The binder covered a stretch of strands and loops on a ricin-type beta-trefoil lectin protein from Streptomyces. Exposed tryptophans and tyrosines lay across this surface, among aliphatic side chains, small polar residues and a few acidic groups. The binder, a 75-residue miniprotein, met it with two helices and the long loop between them.

Target sequence: MKILKTALMTASALAMAAGMTLSSSASASATSTNEFVNQNGNHCLAIDMGQEYQVLAILWTCNHNPDQQWHVADRKGSDGGGTYYEIKNGYGQCLGTWQGATGNGTSVVGWECNGNPDQQWYVDTVSSDPRYSAIRSHAAWANGDGNKCLAQYNGSGDGAPVVIWDCNGNSDQHWMRVG

Starting binder sequence: SEEERERLIRNIKRVLTMISILIDMIENPPNDGDDDDNGQNATAEAVEEAIEIIEKAIEDLIEELEELLEELAAA

Predicted complex (target, then binder):
Amino acid sequence: MKILKTALMTASALAMAAGMTLSSSASASATSTNEFVNQNGNHCLAIDMGQEYQVLAILWTCNHNPDQQWHVADRKGSDGGGTYYEIKNGYGQCLGTWQGATGNGTSVVGWECNGNPDQQWYVDTVSSDPRYSAIRSHAAWANGDGNKCLAQYNGSGDGAPVVIWDCNGNSDQHWMRVG
Amino acid sequence: SEEERERLIRNIKRVLTMISILIDMIENPPNDGDDDDNGQNATAEAVEEAIEIIEKAIEDLIEELEELLEELAAA
């Protein structure tokens, strides 16, 4: 068990005596992709690629597959709501809301990147636990529909749907970027 | 072409899967109260809004499905 974990952690750091401490090279992951782990139930933001045509965002056991590897892109803008970003996964899909809708229960999707506000998100550090962020819709804020956050709809397990919902500070709206 | 037919079939499966998920969301809305710790703590008004939005998405997908089926029949 311990030797297996060390081998996985030290693939590049075997020559370094600090192989376990090189896992702290998580700072290097700031230039790469991250899994987005939900505080409620510790499942990852995913696009179900087991059905190659499904574009809906769901929760899934974290597995490091490209559909779970999200990059908060350099493409950004700012307004009264803050700085907003494109969020793109390892398959090149951008995180967005279904057809630009902004109300509670709007499905979140992975789709072709198009630069529209429905594919732009604020990333707000949770002040009570800075490991987590709320991911807040730019489209909803810009539309005057208030603050809508990336959220679990009704469950935390594999296949559970992800939506936008009024930002309420609950754990299902808190995402930790794990690289 | 066979490739075009295969593309249409893949898109039909995608749309049907999305509709199935959305129907399940209508049937299993977030709860108001203690047993919603695994989901949204929702007022009846917010749940009503969500159902309307989900129904609209289903209507849009049914239209897309009909178009795909017509294209497949013509291919």

All structures and binding effects described here were inferred by computation, not observed in experiments. Each mutant was made from the best design so far, the incumbent, and compared with it. Every swap was in the binder.

## Mutant 1: M25Q

M25, in the first helix, rested against the target's Y153 and P161 and hydrogen-bonded to Y153 through the backbone. Replacing it with glutamine gave a design that ranked lower than the start. Q25 kept these contacts, although the binder's Q40 came away from the target's W165. A polar amide was probably a poorer partner than methionine for the tyrosine and proline rings.

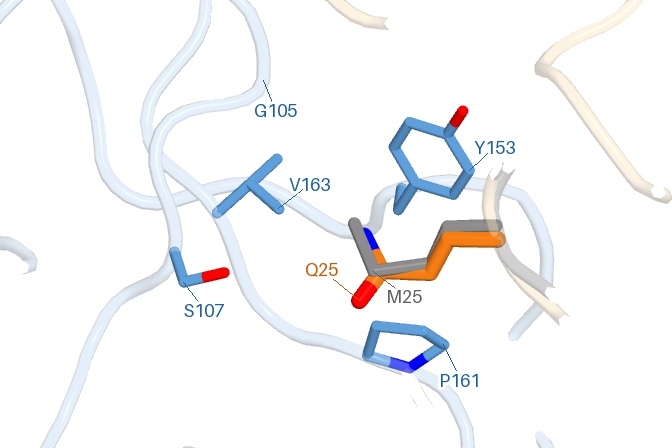
M25Q near the target's Y153 and P161, with the old side chain gray, the new one orange and target residues blue. Only one of the repeated predictions is pictured each time, with dashes for its possible hydrogen bonds; the description keeps to bonds found in a majority of the models.

## Mutant 2: P29Y

This swap put tyrosine in place of a loop proline that only grazed the target's Y153. The predicted effect was strongly negative, and no reliable pose emerged. So slight a contact hardly explained the loss. Proline may have mattered by restraining the loop beside the binder's P30, which lay on the target's Y153 and W165.

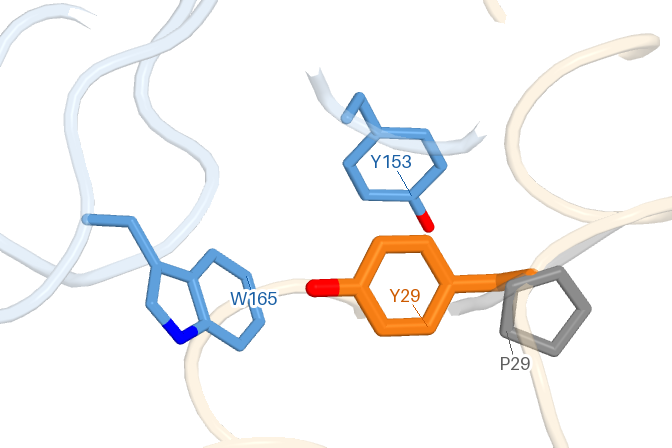
P29Y laid onto the earlier pose, near the target's Y153 and W165.

## Mutant 3: R10E/R14E/L61I

R10 and R14 both lay against the target's Y53, with R10 also hydrogen-bonding to it, while L61 in the second helix touched the target's W98. The mutant scored far below the incumbent and could not be placed with confidence. Reversing two positive charges near the target's acidic E52 may have caused repulsion, but the change in branching at position 61 could also have contributed.

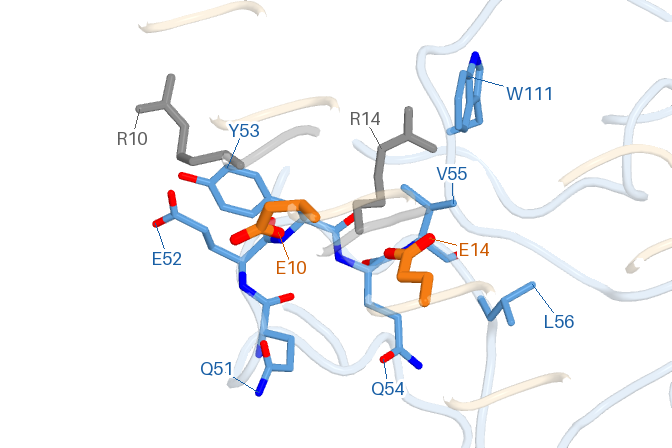
R10E and R14E laid onto the earlier pose, near the target's E52, Y53 and Q54.

## Mutant 4: L22Y/A57L/D60N

Of the three residues replaced, A57 sat against the target's W98, L22 brushed its S107, and D60 just reached its W98 and Q99. The combination was greatly inferior by the score, with no dependable binding arrangement. Adding a ring and a branched side chain together might have crowded this region, though no single swap could be blamed.

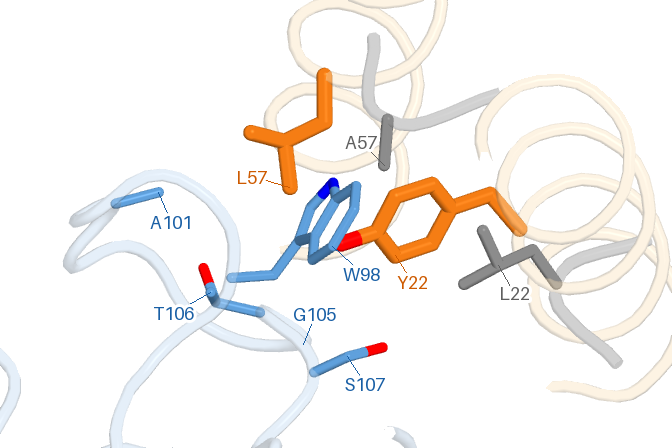
L22Y and A57L near the target's W98, T106 and S107.

## Mutant 5: T17R

Arginine replaced a first-helix threonine that leaned on the target's Q54. The modelled interface improved, and T17R became the incumbent. R17 lay against the target's D48 and M49 and formed a salt bridge with D48, while the binder's R14 gained contact with the target's V55. The likely advantage was reach combined with charge: arginine could pair with a carboxylate that the short, neutral threonine had left unused.

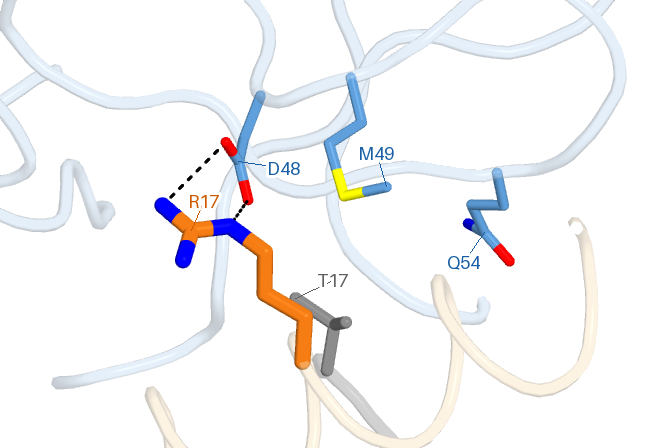
T17R near the target's D48, M49 and Q54.

## Mutant 6: G39I

G39, in the long loop, had no lasting contact with the target. With isoleucine there, the design ranked about level with the incumbent, and the swap was not kept. I39 settled against the target's Q152 and Y153, but the binder's P30 lost its contact with the target's W165. The gain and the loss may have cancelled.

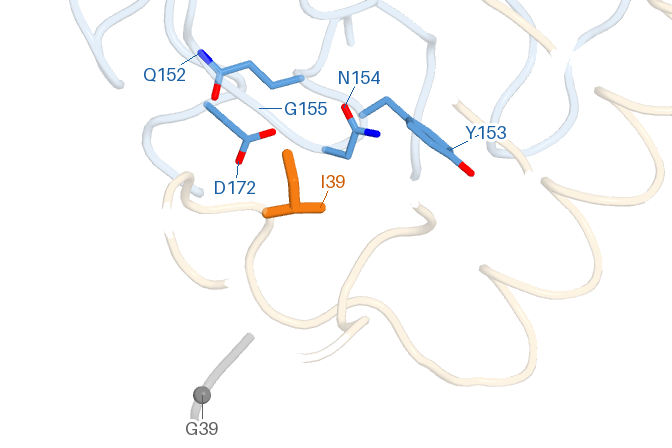
G39I, with the old binder laid onto the new pose, near the target's Q152 and Y153.

## Mutant 7: L22I/E49A/A50D

In the incumbent, L22 touched the target's L56, E49 lay along its G103 and N104 with a hydrogen bond to N104, and A50 faced its W165. Changing all three had a large negative predicted effect and left the pose uncertain. The mutant removed a hydrogen-bonding side chain, reshaped a nonpolar one and introduced a charge beside tryptophan. This comparison alone could not separate those costs.

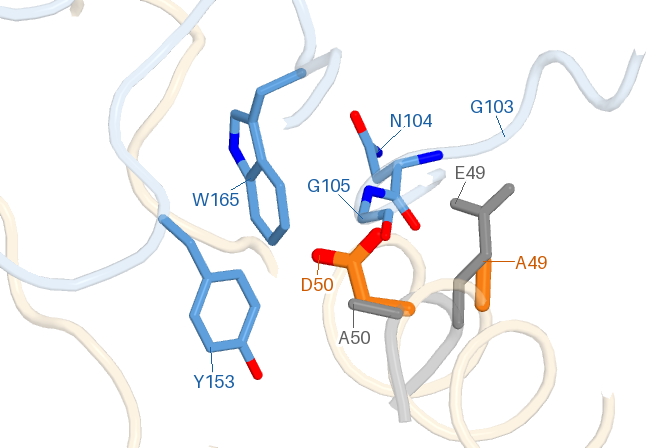
E49A and A50D laid onto the earlier pose, near the target's G103, N104 and W165.

## Mutant 8: I54Y

I54, in the second helix, pressed against the target's Y153. Its tyrosine replacement ranked much lower. Y54 still met Y153 and also reached the target's G105, hydrogen-bonding to its backbone, but the binder shifted. The binder's R14 and E49 lost their hydrogen bonds to the target's Q54 backbone and N104, respectively, and its I53 left the target's T106. The larger ring apparently found room only by disturbing both helices' contacts.

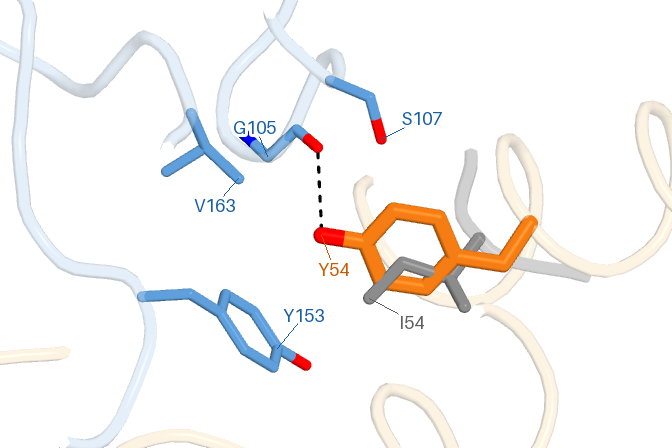
I54Y near the target's G105 and Y153.

## Mutant 9: D37E

This swap lengthened an acidic loop residue that had no steady partner on the target in the incumbent. The predicted effect was neutral, and aspartate stayed. E37 only skimmed the target's N40, so an extra methylene with the same charge probably changed little.

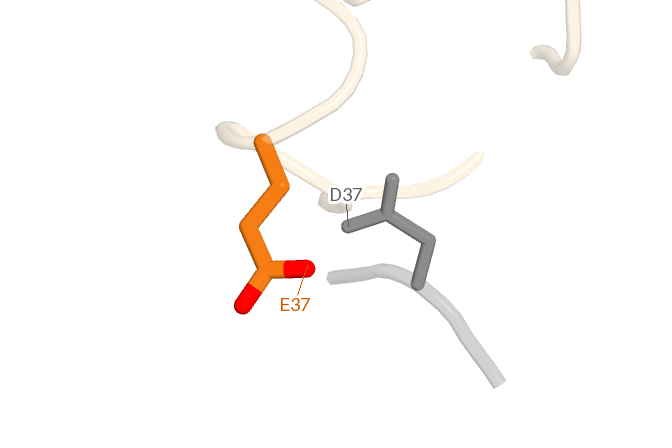
D37E, with the old binder laid onto the new pose and no target residue close enough to draw.

## Mutant 10: N11D/L22I/M25A

All three swaps fell in the first helix. N11 touched and hydrogen-bonded to the target's Y53, L22 contacted its L56, and M25 covered its Y153 and P161. The modelled interface deteriorated sharply, and no trustworthy pose was found. Alanine would have removed most of methionine's nonpolar surface, a plausible cost given M25Q, but the other two swaps were never tested alone.

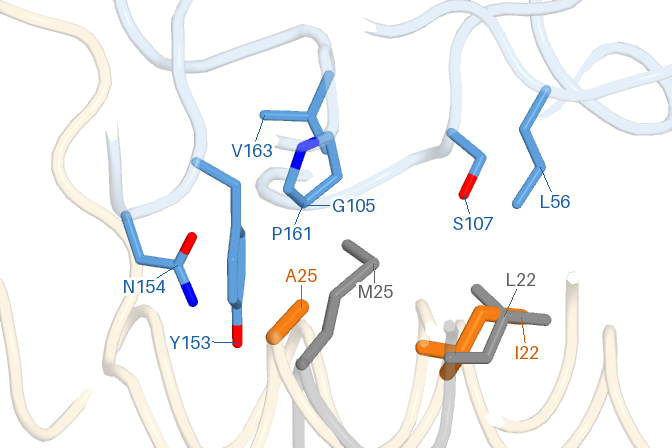
L22I and M25A laid onto the earlier pose, near the target's L56, Y153 and P161.

## Mutant 11: I21F/N28L/E49M

I21 rested on the target's L56, N28 made a backbone hydrogen bond to its N154, and E49 engaged its G103 and N104. With all three replaced, the design scored below the incumbent.

F21 spread across the target's L56, I58 and P161, and L28 preserved the backbone bond, but M49 found no stable partner. The binder's R10 also lost a salt bridge to the target's E52, and its R14 withdrew from the target's Q54 backbone and V55. The added nonpolar contact seemingly failed to repay these losses.

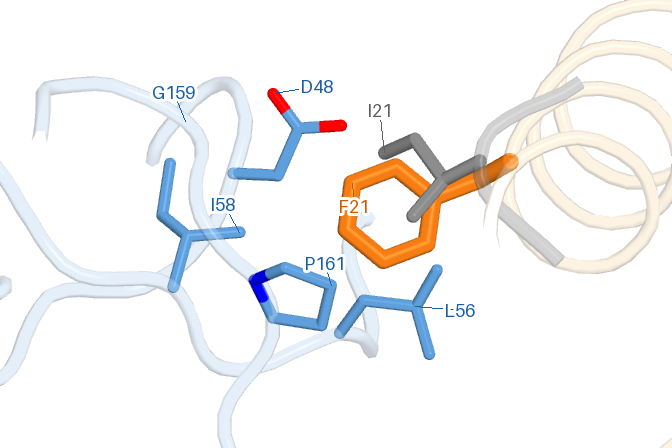
I21F near the target's L56, I58 and P161.

## Mutant 12: A50D

Here the alanine facing the target's W165 became aspartate, with no accompanying swap. The design was far inferior by the score and had no convincing pose. A carboxylate pressed against an indole ring would probably give up water without finding a compensating partner, and the space may also have been tight. This swap was sufficient to account for the result of mutant 7, although that did not show L22I or E49A to be harmless.

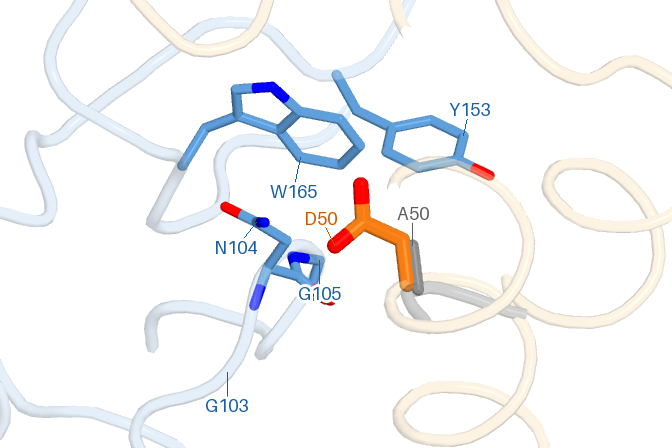
A50D laid onto the earlier pose, near the target's Y153 and W165.

## Mutant 13: R7Q/I21R/A50P

R7 lightly touched the target's E52 and Y53, I21 lay on its L56, and A50 on its W165. The triple mutant ranked far lower, and its placement was unreliable. Arginine brought charge to a nonpolar contact, while proline could have distorted the second helix. Either was a plausible cause, and R7Q could not be excluded.

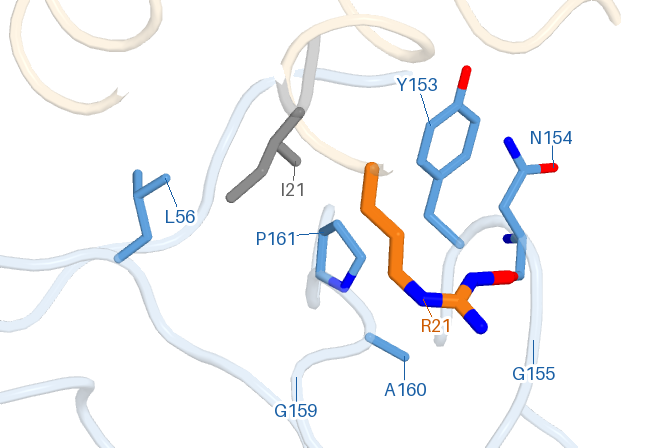
I21R near the target's L56, Y153 and P161.

## Mutant 14: I26V

Valine shortened a first-helix residue that made only glancing contact with the target's Y153. The mutant scored about the same as the incumbent and was not carried forward. V26 had no persistent target contact, suggesting that the original touch had contributed little.

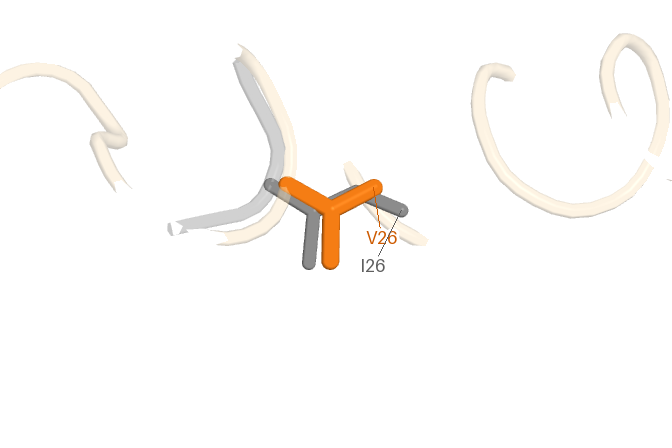
I26V, with no target residue close enough to draw.

## Mutant 15: N38G/I53V/A57E

N38 lacked a regular target partner, I53 sat against the target's G103 and T106, and A57 against its W98. Together these swaps ranked higher than the incumbent and were kept.

G38 remained out of steady contact, and V53 retained isoleucine's partners. E57 lay against the target's W98 and S107, hydrogen-bonding to both the side chain and backbone of S107. The binder's D60 also gained a hydrogen bond to W98. These polar interactions offered the likeliest explanation, but A57E was not tested alone.

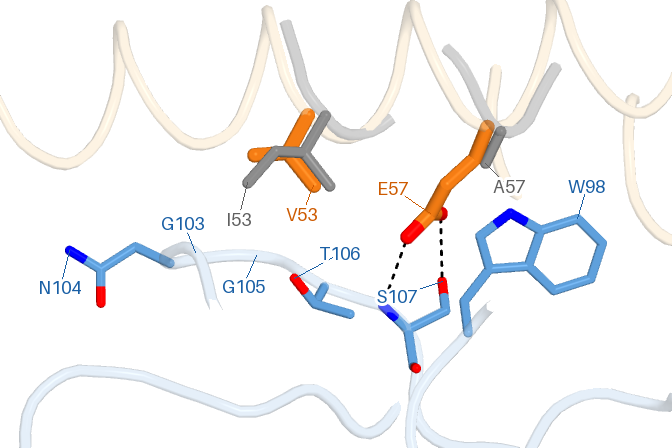
I53V and A57E near the target's W98, G103, T106 and S107.

## The resulting design

The best design overall was T17R/N38G/I53V/A57E, which scored above the start and had a confidently predicted interface.

Final binder sequence: SEEERERLIRNIKRVLRMISILIDMIENPPNDGDDDDGGQNATAEAVEEAIEVIEKEIEDLIEELEELLEELAAA

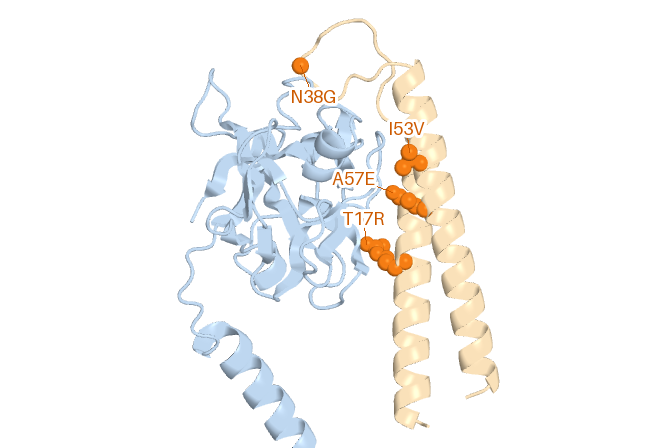
The final complex, with the target pale blue, the binder pale orange and side chains that differ from the start as orange spheres.

## What the target wanted

The predictions favored nonpolar side chains of fitting size over the target's hydrophobic surface. The binder's M18 and I21 covered the target's L56, M25 and I54 met its Y153, P30, A46 and A50 met its W165, and M18 and L61 met its W98. Single swaps supported methionine at position 25, proline at 29, alanine at 50 and isoleucine at 54.

Around those contacts, the predictions favored long polar side chains with a partner in reach. The clearest case was arginine at 17, paired with the target's D48. Glutamate at 57 for the target's S107, glutamate at 49 for its N104 and arginine at 14 for its Q54 backbone had support only from contacts and combined swaps.

The changes to avoid were aspartate against the target's W165, glutamine at 25, tyrosine at 29 or 54 and, less certainly, charge reversal at 10 and 14. The swaps tried at 26, 37 and 39 made little difference. New contacts brought a predicted benefit only when the existing interface largely survived.